# Side-chain replacements in a minibinder against a Clostridium DUF4065 protein

The target is a DUF4065 domain-containing protein from Clostridium.

Target sequence: MHNALDIAKYIINKCIELRRPVSNLQLQKILYYVQGEFMKNNDGEALFQDDIMAWQYGPVVPDVYYTFNGYSSSDITNYQGNVQIDQSERDVIDPVIISKSNLNAWTLVEQTHSEFPWRDTYNNGEKIITKEKMREFFCN

Starting minibinder sequence: MPLSEEQGNEVYKLFMDFPELPEEIEYEELSAIMNAPDISIAIKKLEKVGKRLDSKMSPKAKKALKELIEKLKQ

This is the structural model for those sequences.
């Protein structure tokens, strides 16, 4: 099981290779969807261990957010180096990265706001989007 | 004509680049700006935000907001 920062670095590198570098704002939502889609394809098992938090503007992994906060809203164009991601894992997450990196940050905010995991967590005053809520939404 | 998807994203990025803005603006107000039925309504809402938050914004934030409003008026 990975930490979220390693998965985030992989996402950044993949988006640079696709010639569609993403901002930190997009990165947080892509990371959330990557986790959810991985759970869908792996019997509810998580790809990364880190908790996803329900912030006002959508799902965020704070350690990842603060790592790339220096870019503000700008695209992250610096390669992050090699990250060890198995081919079976890449086969699941690459389609998500490709499709979601085409969406701007605000569109991703609107999508996550309309979905059960963020909406239920935030509206109940809770901080962590639990893996159980993610399984309920993505796996069903 | 409402804001284009690109124009809306520029508004959102401005709010994220200047942390004093999202600190003072609830998501629902930003969403109302982004989803205004036409651009003139969005501009009026942005102008009201600028007036309301004038004393709380940095000089850089004020300049960026003013420039965004002028761009939208073109």
């Amino acid at each position: 099981m990975h930490n979220a920062l390693d998965i985030a670095k992989y996402i950044i590198n993949k988006c640079i290779e696709l010639r569609r570098p993403v901002s930190n704002l997009q990165l947080q939502k892509i990371l959330y969807y990557v986790q959810g889609e991985f759970m869908k394809n792996n019997d509810g098992e998580a790809l990364f261990q880190d908790d996803i938090m329900a912030w006002q503007y959508g799902p965020v992994v704070p350690d990842v957010y603060y790592t790339f906060n220096g870019y503000s809203s700008s695209d992250i164009t610096n390669y992050q180096g090699n990250v060890q991601i198995d081919q079976s894992e890449r086969d699941v997450i690459d389609p998500v990265i490709i499709s979601k990196s085409n969406l701007n940050a605000w569109t991703l905010v609107e999508q996550t706001h309309s979905e059960f995991p963020w909406r239920d967590t935030y509206n109940n005053g809770e901080k962590i989007i639990t893996k159980e809520k993610m399984r309920e939404f993505f796996c069903n | 004509m409402p804001l284009s998807e690109e124009q809306g994203n520029e508004v959102y990025k401005l709010f994220m680049d200047f942390p004093e803005l999202p600190e003072e603006i609830e998501y629902e107000e930003l969403s109302a700006i982004m989803n205004a039925p036409d651009i003139s309504i969005a501009i009026k809402k942005l102008e009201k935000v600028g007036k309301r938050l004038d004393s709380k914004m940095s000089p850089k934030a004020k300049k960026a907001l003013k420039e965004l409003i002028e761009k939208l008026k073109q």

All structures here are predictions, and every effect on binding is computed from the modelled interface rather than measured.

## M16→R and S31→M

The first candidate combines M16→R in helix 1 with S31→M in helix 3 and is predicted to bind far more weakly than the start. M16 originally lies against target L25 and Y57, while S31 only grazes target W106. The candidate cannot be placed reliably on the target. Bringing a charge into a hydrophobic contact is a plausible cause, but the two replacements cannot be separated. The start remains the parent sequence.

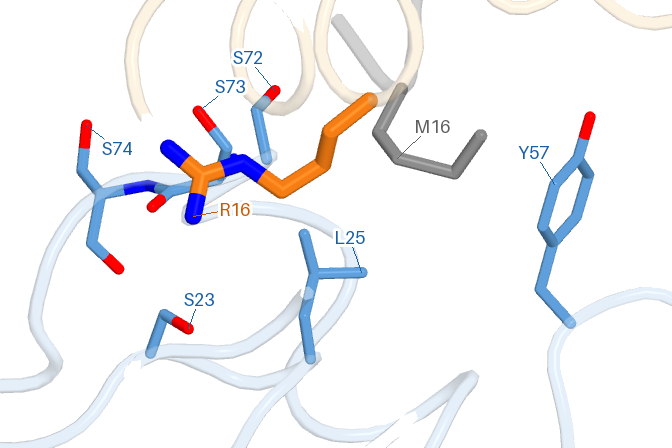
M16→R laid onto the earlier pose, with the old side chain gray, the new one orange, and target residues including L25, Y57 and S73 blue. Only one of the repeated predictions is pictured each time, with dashes for its possible hydrogen bonds; only those that persist from model to model count as bonds in the text.

## Y12→L

Y12→L, in helix 1, is expected to enhance affinity greatly. Tyrosine and leucine touch the same target residues, L25, Y57, A105, W106 and V109, so new partners do not account for the gain. The smaller, wholly nonpolar leucine probably fits this hydrophobic surface more comfortably. This candidate becomes the parent sequence.

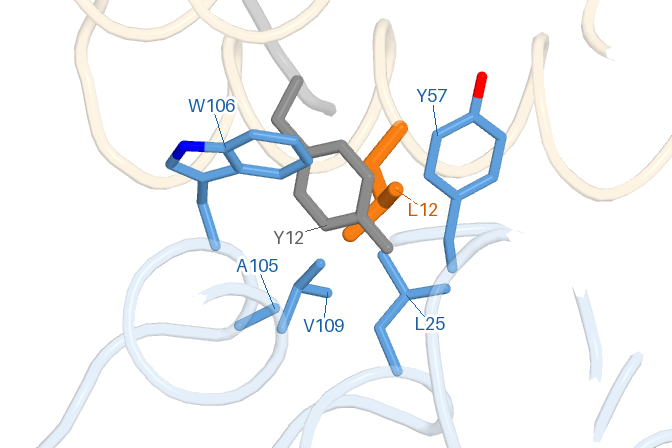
Y12→L among target L25, Y57, A105, W106 and V109.

## M34→L

With M34→L in helix 3, the candidate is expected to be a much weaker binder, and methionine stays. M34 rests on target W106, whereas the leucine version yields no dependable model of the complex. Both residues are hydrophobic, so shape may be the issue: methionine's flexible chain can reach along an indole ring where the shorter, branched leucine may not.

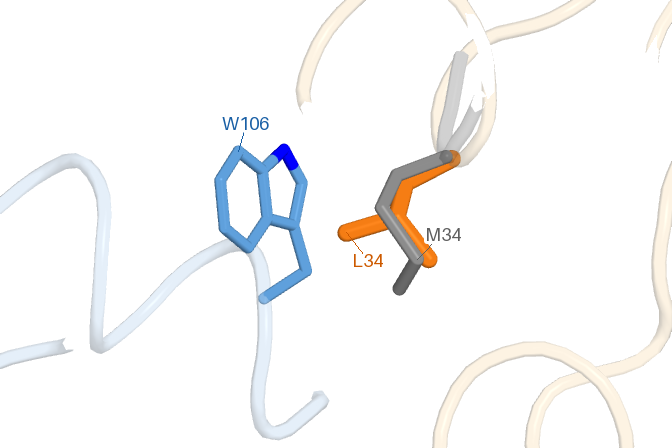
M34→L beside target W106.

## N9→E

N9→E, in helix 1, is predicted to impair binding severely and is dropped. Asparagine touches target L25 and hydrogen-bonds to the backbone of target S73. Glutamate bonds to target S23 instead, and binder K13 loses target Y65. New contacts from binder E5 and S31 do not appear to compensate. The site may need a neutral amide, which can donate a hydrogen bond as a carboxylate cannot.

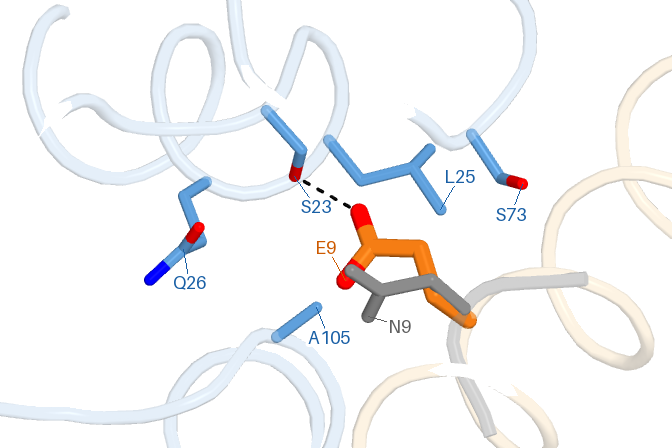
N9→E near target S23, L25 and S73.

## P22→K and S31→Y

Pairing P22→K in helix 2 with S31→Y in helix 3 is expected to reduce affinity sharply, so neither is kept. In the parent sequence, P22 meets target Q56 and Y57, bonding to Q56 through its backbone, and S31 skims target W106 and E110. The candidate's placement is too uncertain to read contacts from. Tyrosine might crowd the interface, though the lysine could equally be responsible.

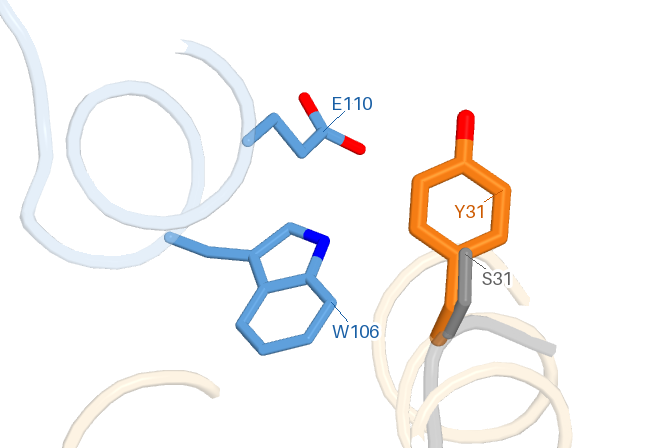
S31→Y laid onto the earlier pose, beside target W106 and E110.

## P22→G

The P22→G candidate is predicted to bind more tightly and becomes the parent sequence. Glycine gives up proline's packing against target Q56 and Y57 but preserves the backbone hydrogen bond to Q56. That suggests the main chain is what matters here, and a more flexible residue may let it settle better against the target loop.

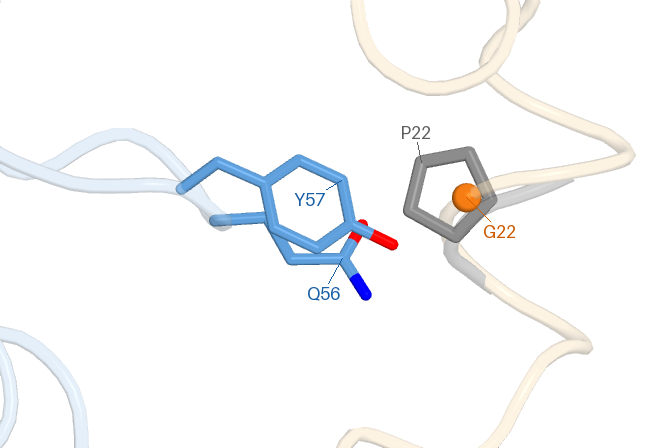
P22→G next to target Q56 and Y57.

## Y27→R

For Y27→R, in helix 3, the prediction is much weaker binding. Tyrosine lies against target W106 and H113, while arginine only brushes target H113, W118 and Y122. The hydrogen bond from binder N35 to target E110 also disappears. A flexible, charged chain seems a poor substitute for a ring on this aromatic surface, and Y27 stays.

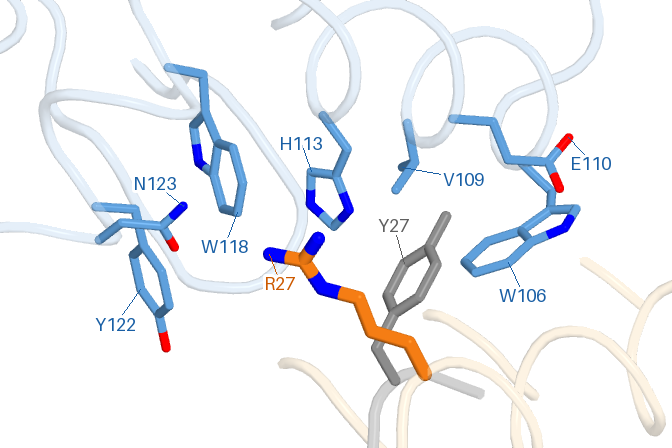
Y27→R with target residues including W106, E110, H113, W118 and Y122.

## M16→E and G22→M

Together, M16→E and G22→M are predicted to impair binding, and both are set aside. M16 contacts target L25, W55, Y57 and Y65, but glutamate reaches only L25 and S73. M22 touches target Y57 and lacks glycine's backbone bond to target Q56.

The binder also shifts, gaining hydrogen bonds through its E5 and D17 while N9 loses its contacts and L12 leaves target Y57. Lost aromatic packing at position 16 is a reasonable explanation, although either replacement could contribute.

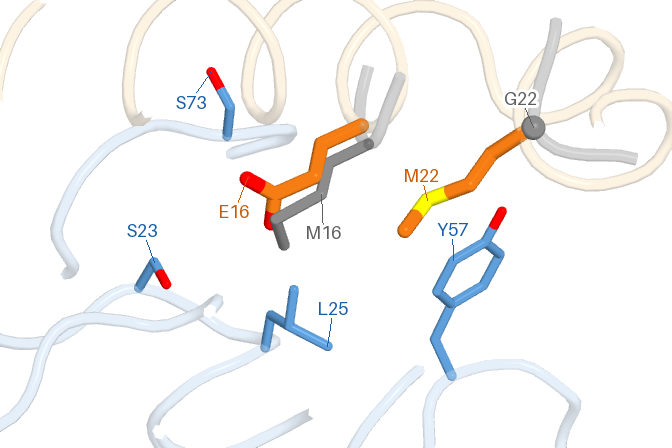
M16→E and G22→M near target S23, L25, Y57 and S73, with the old binder laid onto the new pose.

## E5→N

E5→N, early in helix 1, leaves predicted affinity essentially unchanged. Glutamate already touches target N104, and asparagine adds a hydrogen bond to it. Such a bond may gain little if it merely replaces bonds to water. The parent sequence stays as it is.

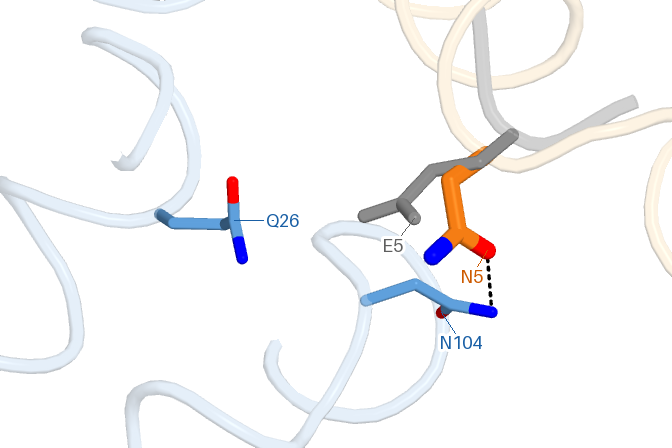
E5→N beside target Q26 and N104.

## I25→V

The loop replacement I25→V is expected to make no appreciable difference to binding and is not adopted here. Both side chains make only glancing contact with target Q56 and Y57, so trimming one carbon presumably changes little at the interface.

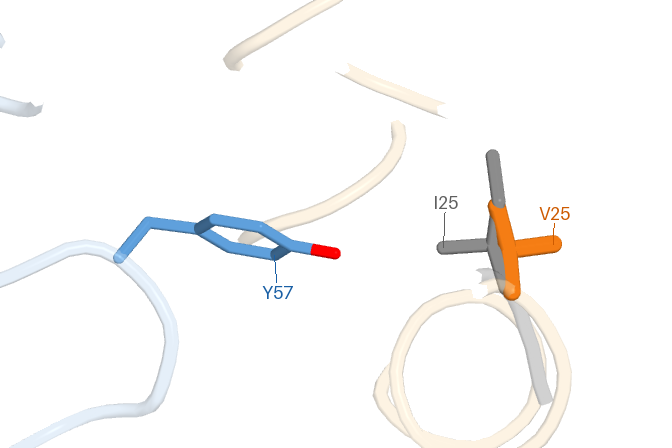
I25→V near target Y57.

## M16→F

M16→F is expected to give a far weaker binder. Phenylalanine keeps target L25 and Y57 but misses W55 and Y65, and the binder moves. Its D17, Y27 and S31 gain contacts, but N9 and L12 both leave target L25, and N9 loses its bond to the target S73 backbone. The rigid ring apparently cannot follow methionine's path among the target's aromatic residues. M16 is retained.

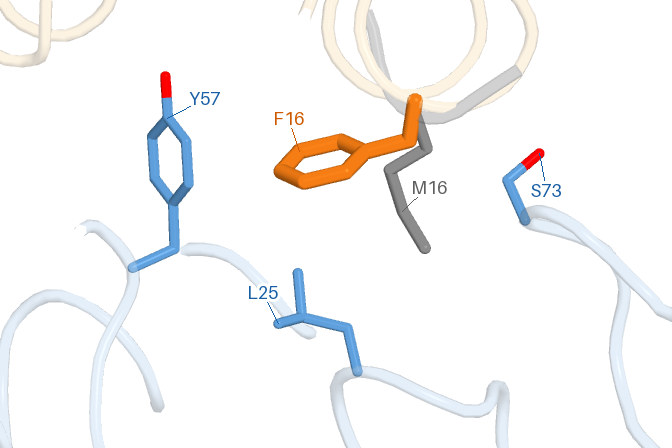
M16→F near target L25, Y57 and S73, with the old binder laid onto the new pose.

## Y27→S

A large drop in affinity is predicted for Y27→S, which is discarded. Tyrosine's contacts with target W106 and H113 vanish, and serine finds no consistent partner. Helix 1 is affected too, as binder N9 loses target L25 and binder L12 loses target Y57. The ring may therefore help seat the whole binder.

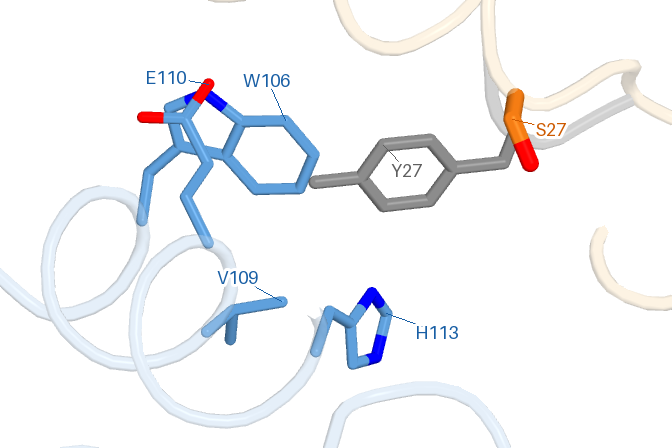
Y27→S facing target W106, V109, E110 and H113.

## E23→N

With E23→N in helix 2, the candidate is predicted to bind about as well as the parent sequence. Either residue just skirts target Q56, which suggests that this charge contributes little. E23 remains.

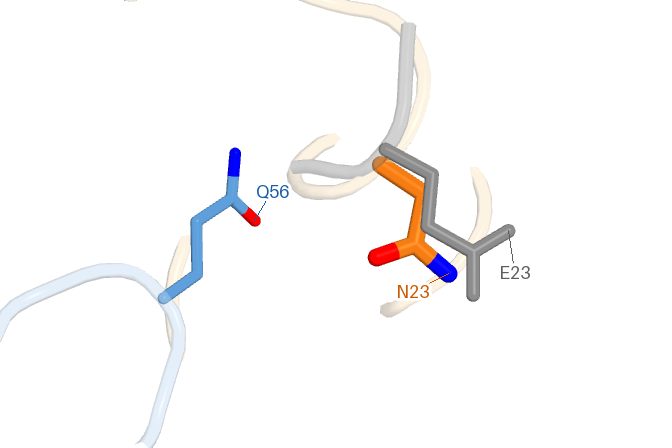
E23→N beside target Q56.

## G22→E and Y27→W

The candidate carrying G22→E and Y27→W is predicted to bind much more weakly and goes no further. E22 preserves the backbone bond to target Q56. Tryptophan keeps target W106 and H113 and adds Y57 and V109, and binder N35 gains a bond to W106.

In helix 1, however, N9, L12 and D17 lose their respective contacts with target L25, Y57 and Y65. The larger ring may disturb that helix's seating, but its effect cannot be separated from the loss of glycine.

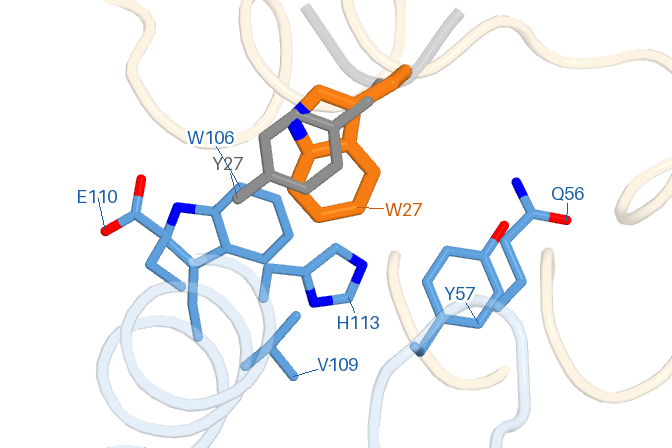
Y27→W among target residues including Y57, W106, V109 and H113.

## E5→N and I25→V

Combining E5→N with I25→V is predicted to improve binding, and both enter the parent sequence. N5 again adds a hydrogen bond to target N104. V25 loses isoleucine's faint contact with target Q56 and Y57, and binder D17 loses its bond to target Y65. Each replacement is about neutral alone, so small benefits may be adding up, but the contacts do not clearly explain the gain.

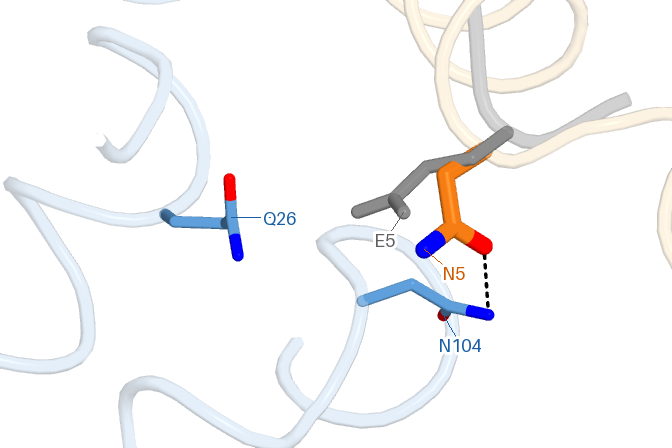
E5→N in the paired candidate, with target Q26 and N104.

## N5→K

Predicted binding holds steady with N5→K. Lysine trades asparagine's interactions with target N104 for hydrogen bonds to target Q26 and the P21 backbone, plus a salt bridge to target D75. The cost of ordering and desolvating a long, charged side chain may cancel those gains. N5 stays.

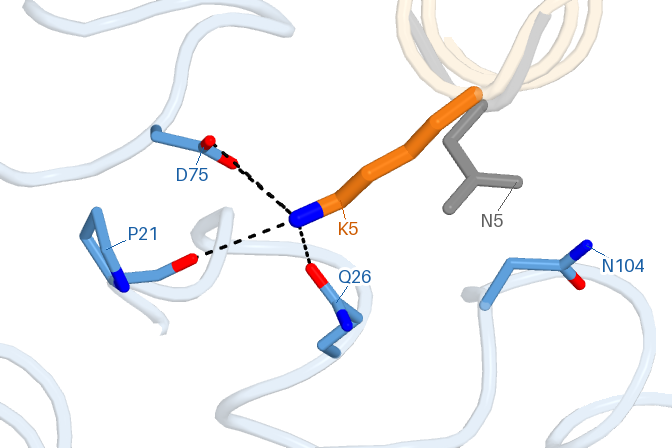
N5→K with target P21, Q26, D75 and N104.

## N9→E and M34→P

N9→E together with M34→P is expected to reduce affinity drastically, and neither is carried forward. In the parent sequence, N9 engages target L25 and S73, and M34 covers target W106. No trustworthy arrangement emerges for the candidate. N9→E is already unfavorable alone in an earlier parent sequence, and proline could add to the damage by distorting helix 3.

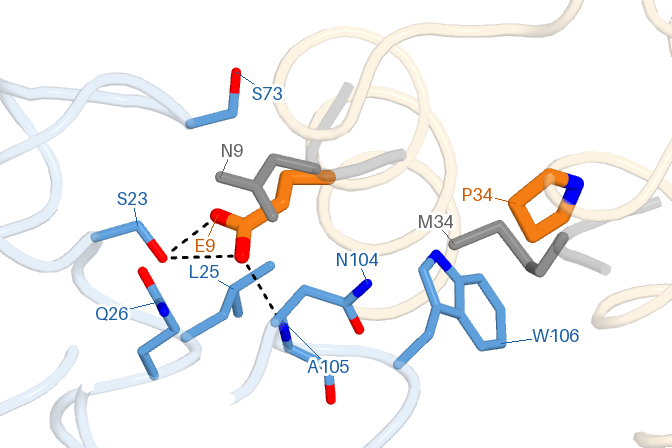
N9→E and M34→P with target residues including L25, S73 and W106.

## E10→R

E10→R, in helix 1, is expected to leave affinity much as it is. Glutamate and arginine each have only marginal contact with target S73, so the position appears tolerant of either charge. The parent sequence keeps E10.

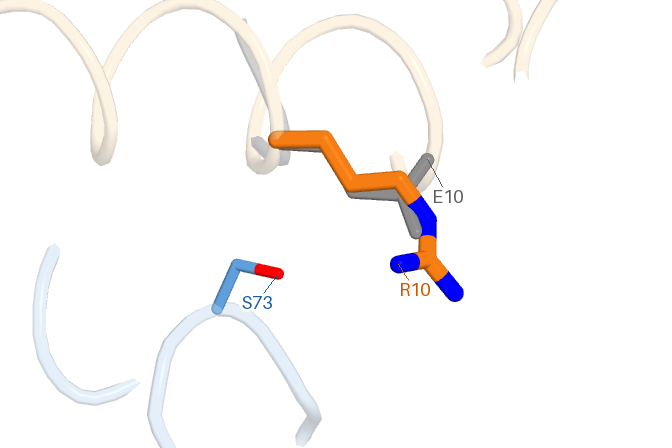
E10→R near target S73.

## M34→Q

The M34→Q candidate is expected to be a weaker binder and is not kept. Like methionine, glutamine lies against target W106, but its polar amide is probably a poorer partner for the indole. Taken with M34→L, this suggests that the position needs both unbranched reach and nonpolar character.

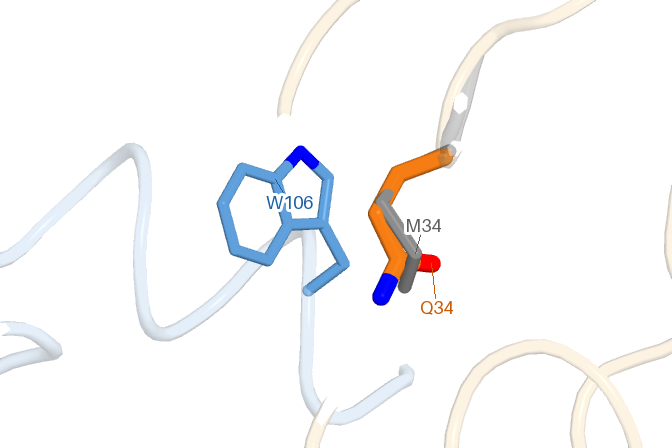
M34→Q against target W106.

## The resulting design and what the target favors

The best design carries E5→N, Y12→L, P22→G and I25→V. It is predicted to bind far more tightly than the start, and its interface is modelled with confidence.

Final sequence: MPLSNEQGNEVLKLFMDFPELGEEVEYEELSAIMNAPDISIAIKKLEKVGKRLDSKMSPKAKKALKELIEKLKQ

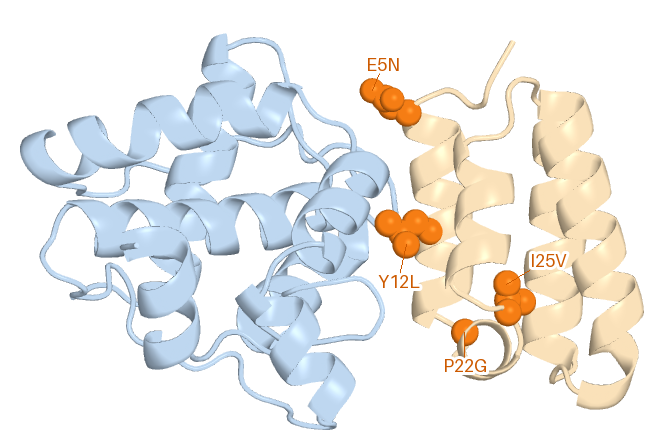
The whole final complex, with the target pale blue, the binder pale orange, and side chains that differ from the start as orange spheres.

The predictions favor a closely fitted hydrophobic core around target L25, Y57 and W106. From binder helix 1, that means leucine rather than tyrosine at 12 and a flexible methionine at 16. From helix 3, it means tyrosine at 27, against target W106 and H113, and methionine at 34. Binder F15 and L30 complete this surface, though neither is varied.

Around the core, the models favor asparagine at binder position 9, bonded to the target S73 backbone, and glycine at 22, whose backbone bonds to target Q56. Binder K13 and N35, also unvaried, bond to target N69 and E110 respectively. Binder positions 5, 10, 23 and 25 tolerate the single replacements tried, with N5 and V25 giving a predicted gain only together.

The predictions argue against glutamate at 9, phenylalanine at 16, arginine or serine at 27, and leucine or glutamine at 34. Charge at 16, bulk at 31, tryptophan at 27 and proline at 34 are also suspect, although each appears only alongside another replacement. Overall, the models reward side chains that fit the core and keep both helices seated more than they reward extra contacts.